# Substitutions in a minibinder against an Hsp90 ATPase activator homologue

The target is an Activator of Hsp90 ATPase homologue 1/2-like C-terminal domain-containing protein from Actinomycetes.

Target sequence, possibly one domain of the protein: MTELLITRDLAFPVERVWRAFTDPSALAAWFWPQRFAPTAEADVRVGGRYRIDGPAVGMAVSGEYRTVDPPRLLVFTWQWDGENESTLVTIALTPAQDGTQLTLRHEAFDSEEARDEHDQGWRDCLDRLPGWLDG

Starting minibinder, 89 residues: HLSKEERKKLRHLELEKEVMKLVDAEIAKMAEERPSGAEQLARLEKIFEDFARETPMDDDDKEHFAKFARVFMMSYLRYAEKVEAAEAR

All structures and all effects of sequence changes described here are computed predictions, not measurements.

## Helix 2 and the arginines of helix 3

When L41->R and E81->Q are introduced into the starting design, predicted binding declines sharply. Binder L41, in helix 2, rests against target R35 and V57, while E81, in helix 3, only grazes target P33 and R35. The candidate cannot be placed reliably on the target. An arginine beside target R35 may be repelled, though the effects of the two substitutions cannot be separated.

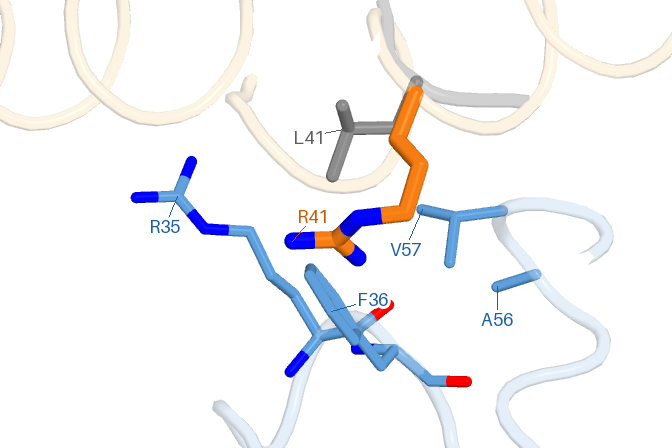
L41->R laid onto the earlier pose near target R35, F36, A56 and V57, with the old side chain gray, the new one orange and target residues blue. Each close-up shows one of several predicted models, with close polar atoms joined by dashes; a bond that most other predictions lack is treated as absent in the text.

If the binder takes on E45->N and R78->L, its engagement with the target is expected to be preserved. In helix 2, E45 lies against target A56, V57 and G58, whereas the shorter asparagine keeps only V57. In helix 3, R78 meets target Q120 and forms a salt bridge with D124; leucine loses the charge pairing but still leans on D124. Neither substitution is kept.

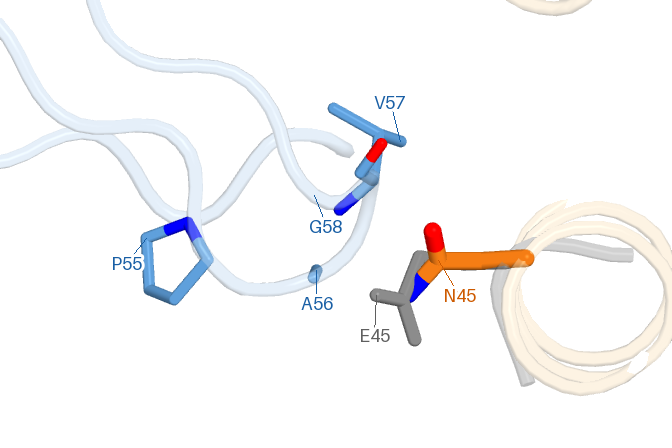
E45->N beside target P55, A56, V57 and G58.

Judged against the starting design, the R78->S candidate's predicted hold is looser. Its position on the target is too uncertain to assign new contacts. Since leucine is tolerated here, at least alongside E45->N, a side chain large enough to reach the target helix carrying D124 may matter more than the salt bridge.

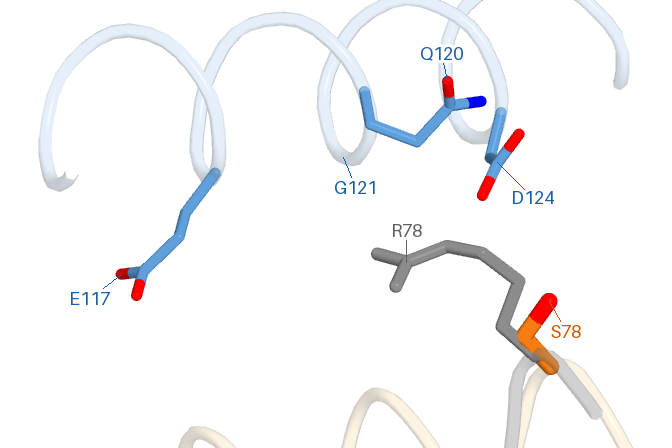
R78->S with target E117, Q120, G121 and D124.

Our calculations indicate that E45->S with R70->Q strongly disfavors complex formation. Binder R70 lies against target M59 and W80 and pairs its charge with E83, using both the long stem and the charged tip of arginine. Glutamine is shorter and neutral, a plausible cause of the loss. However, no dependable complex emerges, and serine at binder position 45 may contribute. The starting design remains the best design so far.

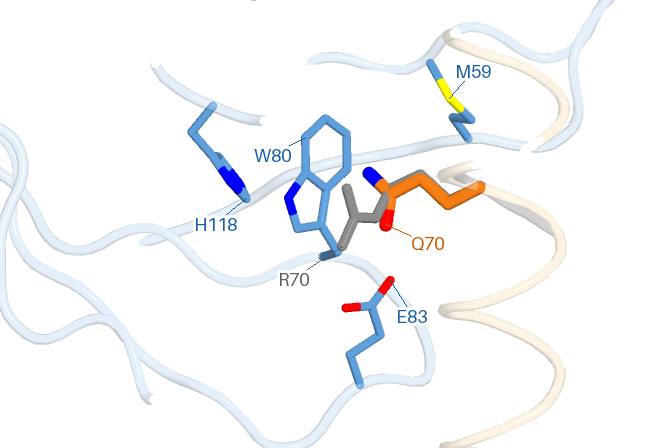
R70->Q overlaid on the earlier pose, with target M59, W80, E83 and H118.

## The target's loops around E83 and V57

With E63->A and A80->L, both in helix 3, predicted binding improves. Binder E63 sits against target E83 and N84, whereas alanine only skims that loop, which may relieve repulsion between two glutamates. Binder position 80 makes marginal contact with target R35 both before and after. Elsewhere, binder E45 loses contact with target A56, and binder L77 with target P33. Neither substitution can take sole credit, and both carry forward in the new best design so far.

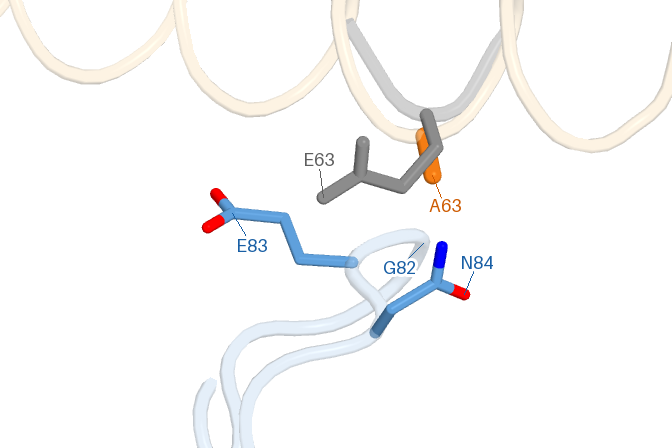
E63->A next to target G82, E83 and N84.

The candidate carrying K17->I and K62->R is compared with that design, and its computed binding is worse. Binder position 17, in helix 1, has no lasting target contact with either side chain, and position 62, in helix 3, just brushes target G82 in both forms. The contacts do not explain the decline, and the pair is dropped.

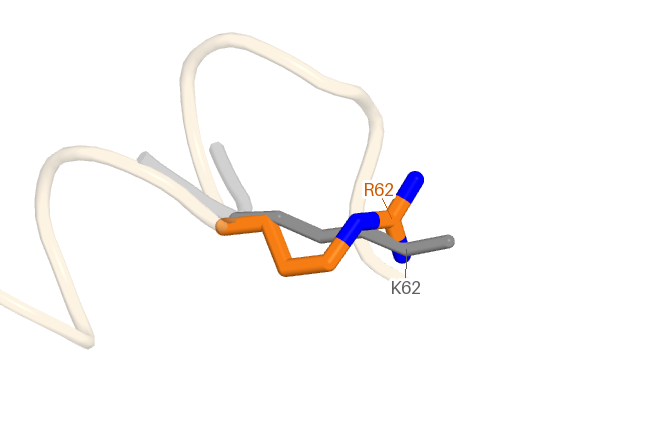
K62->R, with no target residue near enough to draw.

When L41->Y and L80->Q enter the best design so far, predicted binding holds about steady. Tyrosine retains leucine's contact with target V57 and adds a hydrogen bond to its backbone. Binder Q80 gives up the faint contact with target R35, while binder K67 gains a salt bridge to target E85. Added polar contacts need not bring a net gain, perhaps because the groups must shed water to form them. The candidate is set aside.

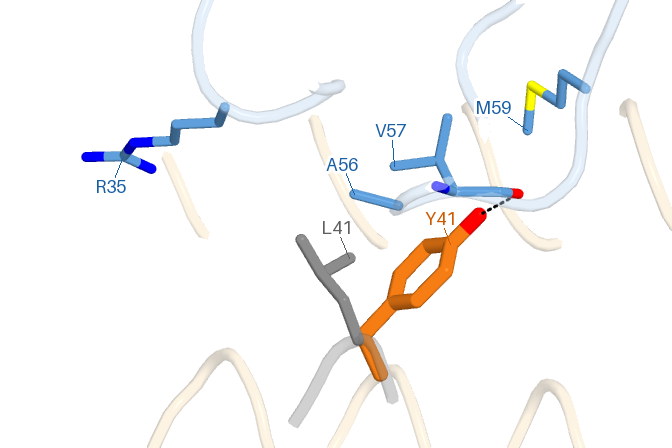
L41->Y among target R35, A56, V57 and M59.

If the binder takes on K67->I, its engagement is expected to be severely impaired. K67, in helix 3, lies along target E83, and with isoleucine there is no trustworthy bound arrangement. A flexible, positive side chain probably suits this acidic loop much better than a branched hydrocarbon does. Lysine stays.

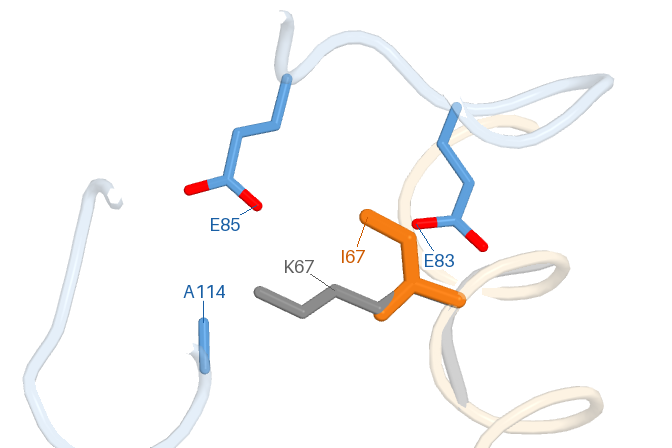
K67->I superimposed on the earlier pose, with target E83, E85 and A114.

## Along helix 3

Judged against the best design so far, the L77->G candidate's modelled hold is neither firmer nor looser. Leucine nestles against target R35 and F36, while glycine makes no persistent contact. This suggests that leucine adds little here despite being in the interface. The substitution is not adopted.

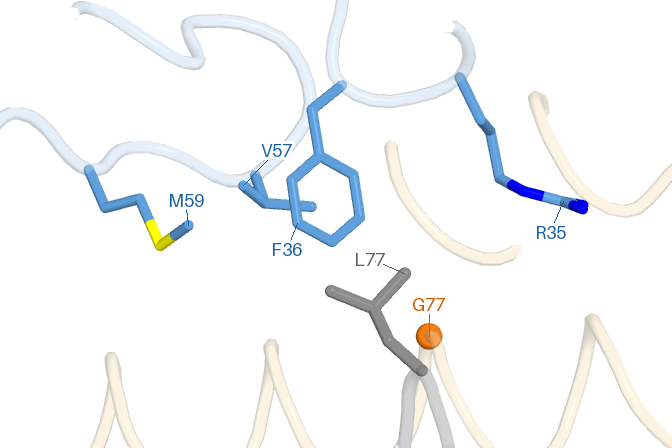
L77->G near target R35, F36, V57 and M59.

Our calculations indicate that K62->I disfavors complex formation. Lysine and isoleucine both scarcely reach target G82, so the contacts offer no explanation. This single substitution does show that a peripheral position can influence the prediction, and binder K62 is retained.

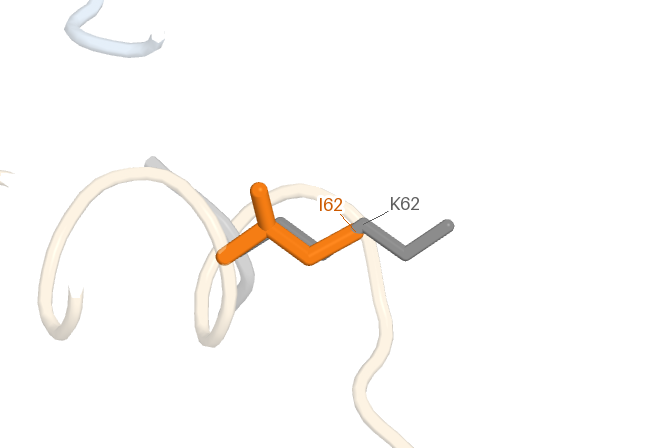
K62->I, with no target residue within drawing range.

With D60->S and E84->R, predicted binding weakens. Binder position 60 has no regular target contact in either form. Binder E84, however, forms a salt bridge with target R35, and arginine puts a like charge there instead. That repulsion is the likelier cause, although it is not tested alone. A new bridge from binder E81 to target R35 apparently fails to compensate, and both substitutions are discarded.

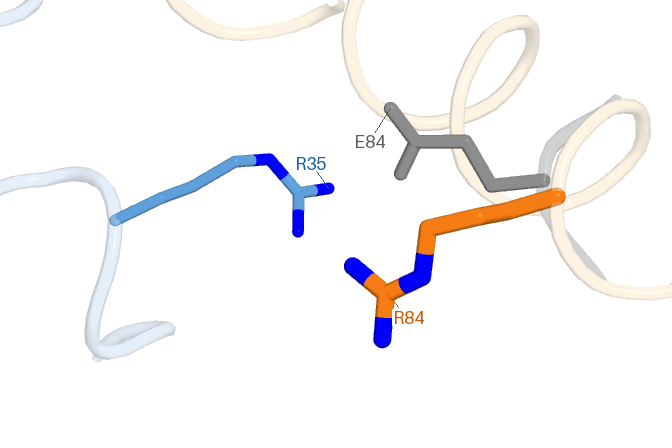
E84->R facing target R35.

The R70->W candidate is weighed against the best design so far, and its computed binding is far worse. In that design, R70 contacts target M59 and W80 and bridges to both E83 and E117; with tryptophan, the binder's placement is unresolved. A bulky, neutral ring seems no replacement for a flexible cation between two acids, consistent with the earlier candidate containing R70->Q. Arginine stays.

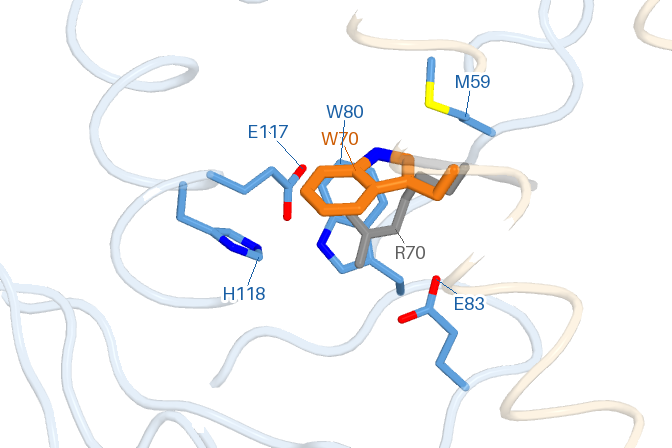
R70->W laid onto the earlier pose, amid target M59, W80, E83, E117 and H118.

## In and around the R35 and V57 patch of the target

When L41->P and E81->F are introduced, predicted binding declines steeply. Where leucine presses on target V57, proline only grazes A56 and V57, and phenylalanine loses the light contact that binder E81 has with target P33 and R35. Proline may also distort helix 2. Both poorly ranked candidates at binder position 41 also replace E81, so the blame remains uncertain. Neither substitution is kept.

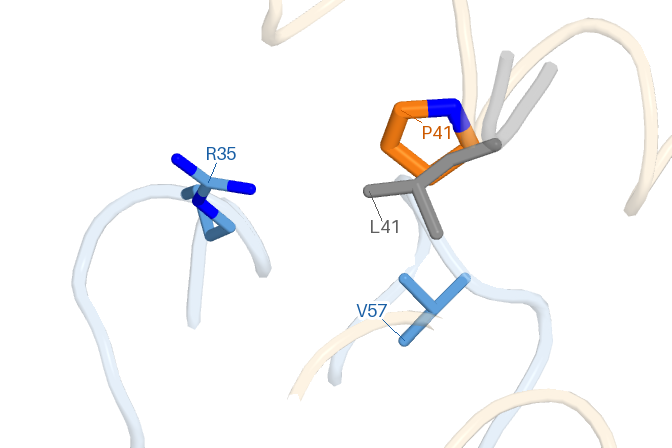
L41->P beside target R35 and V57.

If the binder takes on S36->P, its predicted engagement is essentially preserved. This binder loop position has no sustained target contact as serine or proline, and loops generally accommodate proline more readily than helices do. The best design so far is unchanged.

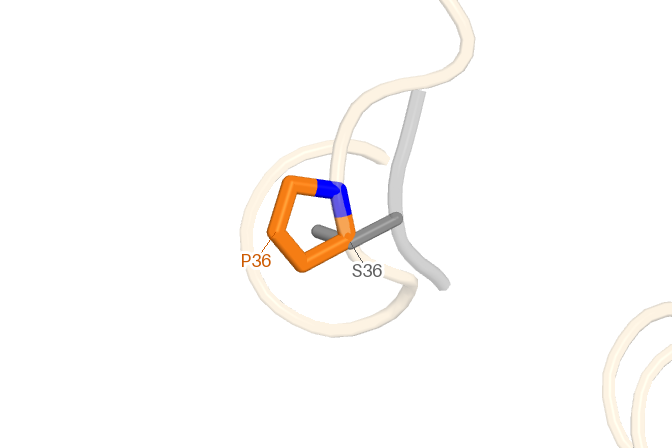
S36->P, with no target residue close enough to show.

Judged against the best design so far, the L77->Q candidate's predicted hold is firmer. Glutamine keeps leucine's contacts with target R35 and F36, reaches P33 and forms a hydrogen bond to R35. Binder L41 also gains contact with target F36, and binder R78 settles against target D124. Since glycine makes little difference here, the benefit plausibly comes from giving target R35 a polar partner. The substitution carries forward.

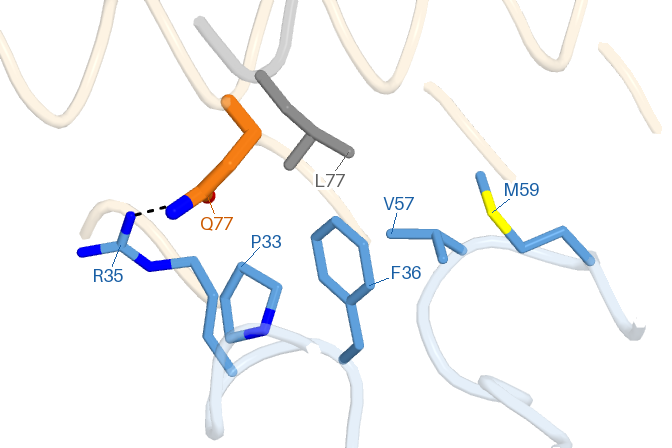
L77->Q with target P33, R35, F36, V57 and M59.

Our calculations indicate that adding E45->K to this design favors complex formation. Lysine maintains the contacts with target V57 and G58 and donates a hydrogen bond to the backbone of P55. Meanwhile, binder A66 regains contact with target G82, and binder Q77 no longer lies against target R35, though their hydrogen bond remains. Reach and a donor group may both count, since glutamate lacks the donor and the asparagine and serine tried earlier are shorter. Lysine is kept.

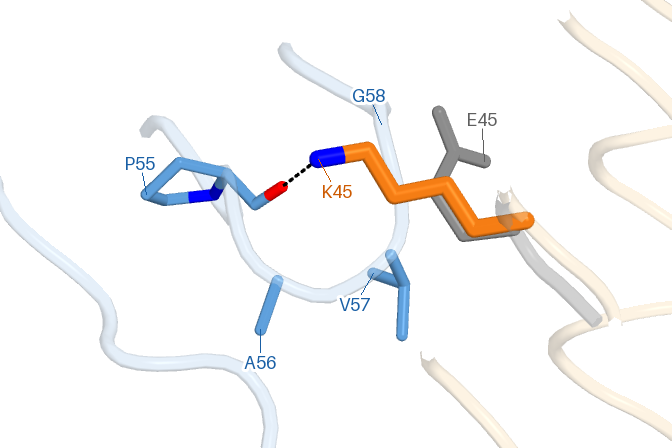
E45->K alongside target P55, A56, V57 and G58.

## The whole interface

The best design overall combines E45->K, E63->A, L77->Q and A80->L. Its predicted binding is far better than that of the start, and its interface is modelled with confidence.

Final sequence: HLSKEERKKLRHLELEKEVMKLVDAEIAKMAEERPSGAEQLARLKKIFEDFARETPMDDDDKAHFAKFARVFMMSYQRYLEKVEAAEAR

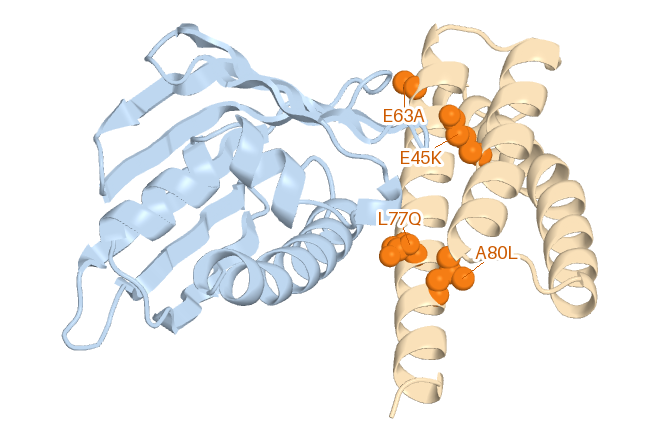
The final complex, with the target pale blue, the binder pale orange and side chains that differ from the start as orange spheres.

The predictions favor a binder whose helix 3 meets the acidic region around target E83 with positive side chains: lysine at 67 and arginine at 70, the latter also lying against target M59 and W80. Alanine at 63 is favored together with leucine at 80. Binder A66, V71, M73 and M74 supply further packing against target G82, E117, V57, F36 and M59, though none is varied here.

Around target R35, the preferred partners are a hydrogen-bonding glutamine at 77 and, probably, an acid at 84. The target's P55–G58 stretch suits a long hydrogen-bond donor at 45 and a sizable, largely hydrophobic residue at 41. Binder position 78 appears to need enough bulk to reach target D124.

The predictions argue against isoleucine at binder positions 62 or 67, tryptophan at 70 and serine at 78. Less directly, from paired substitutions, they also argue against glutamine at 70, arginine at 41 or 84 beside target R35, and proline at 41 within helix 2.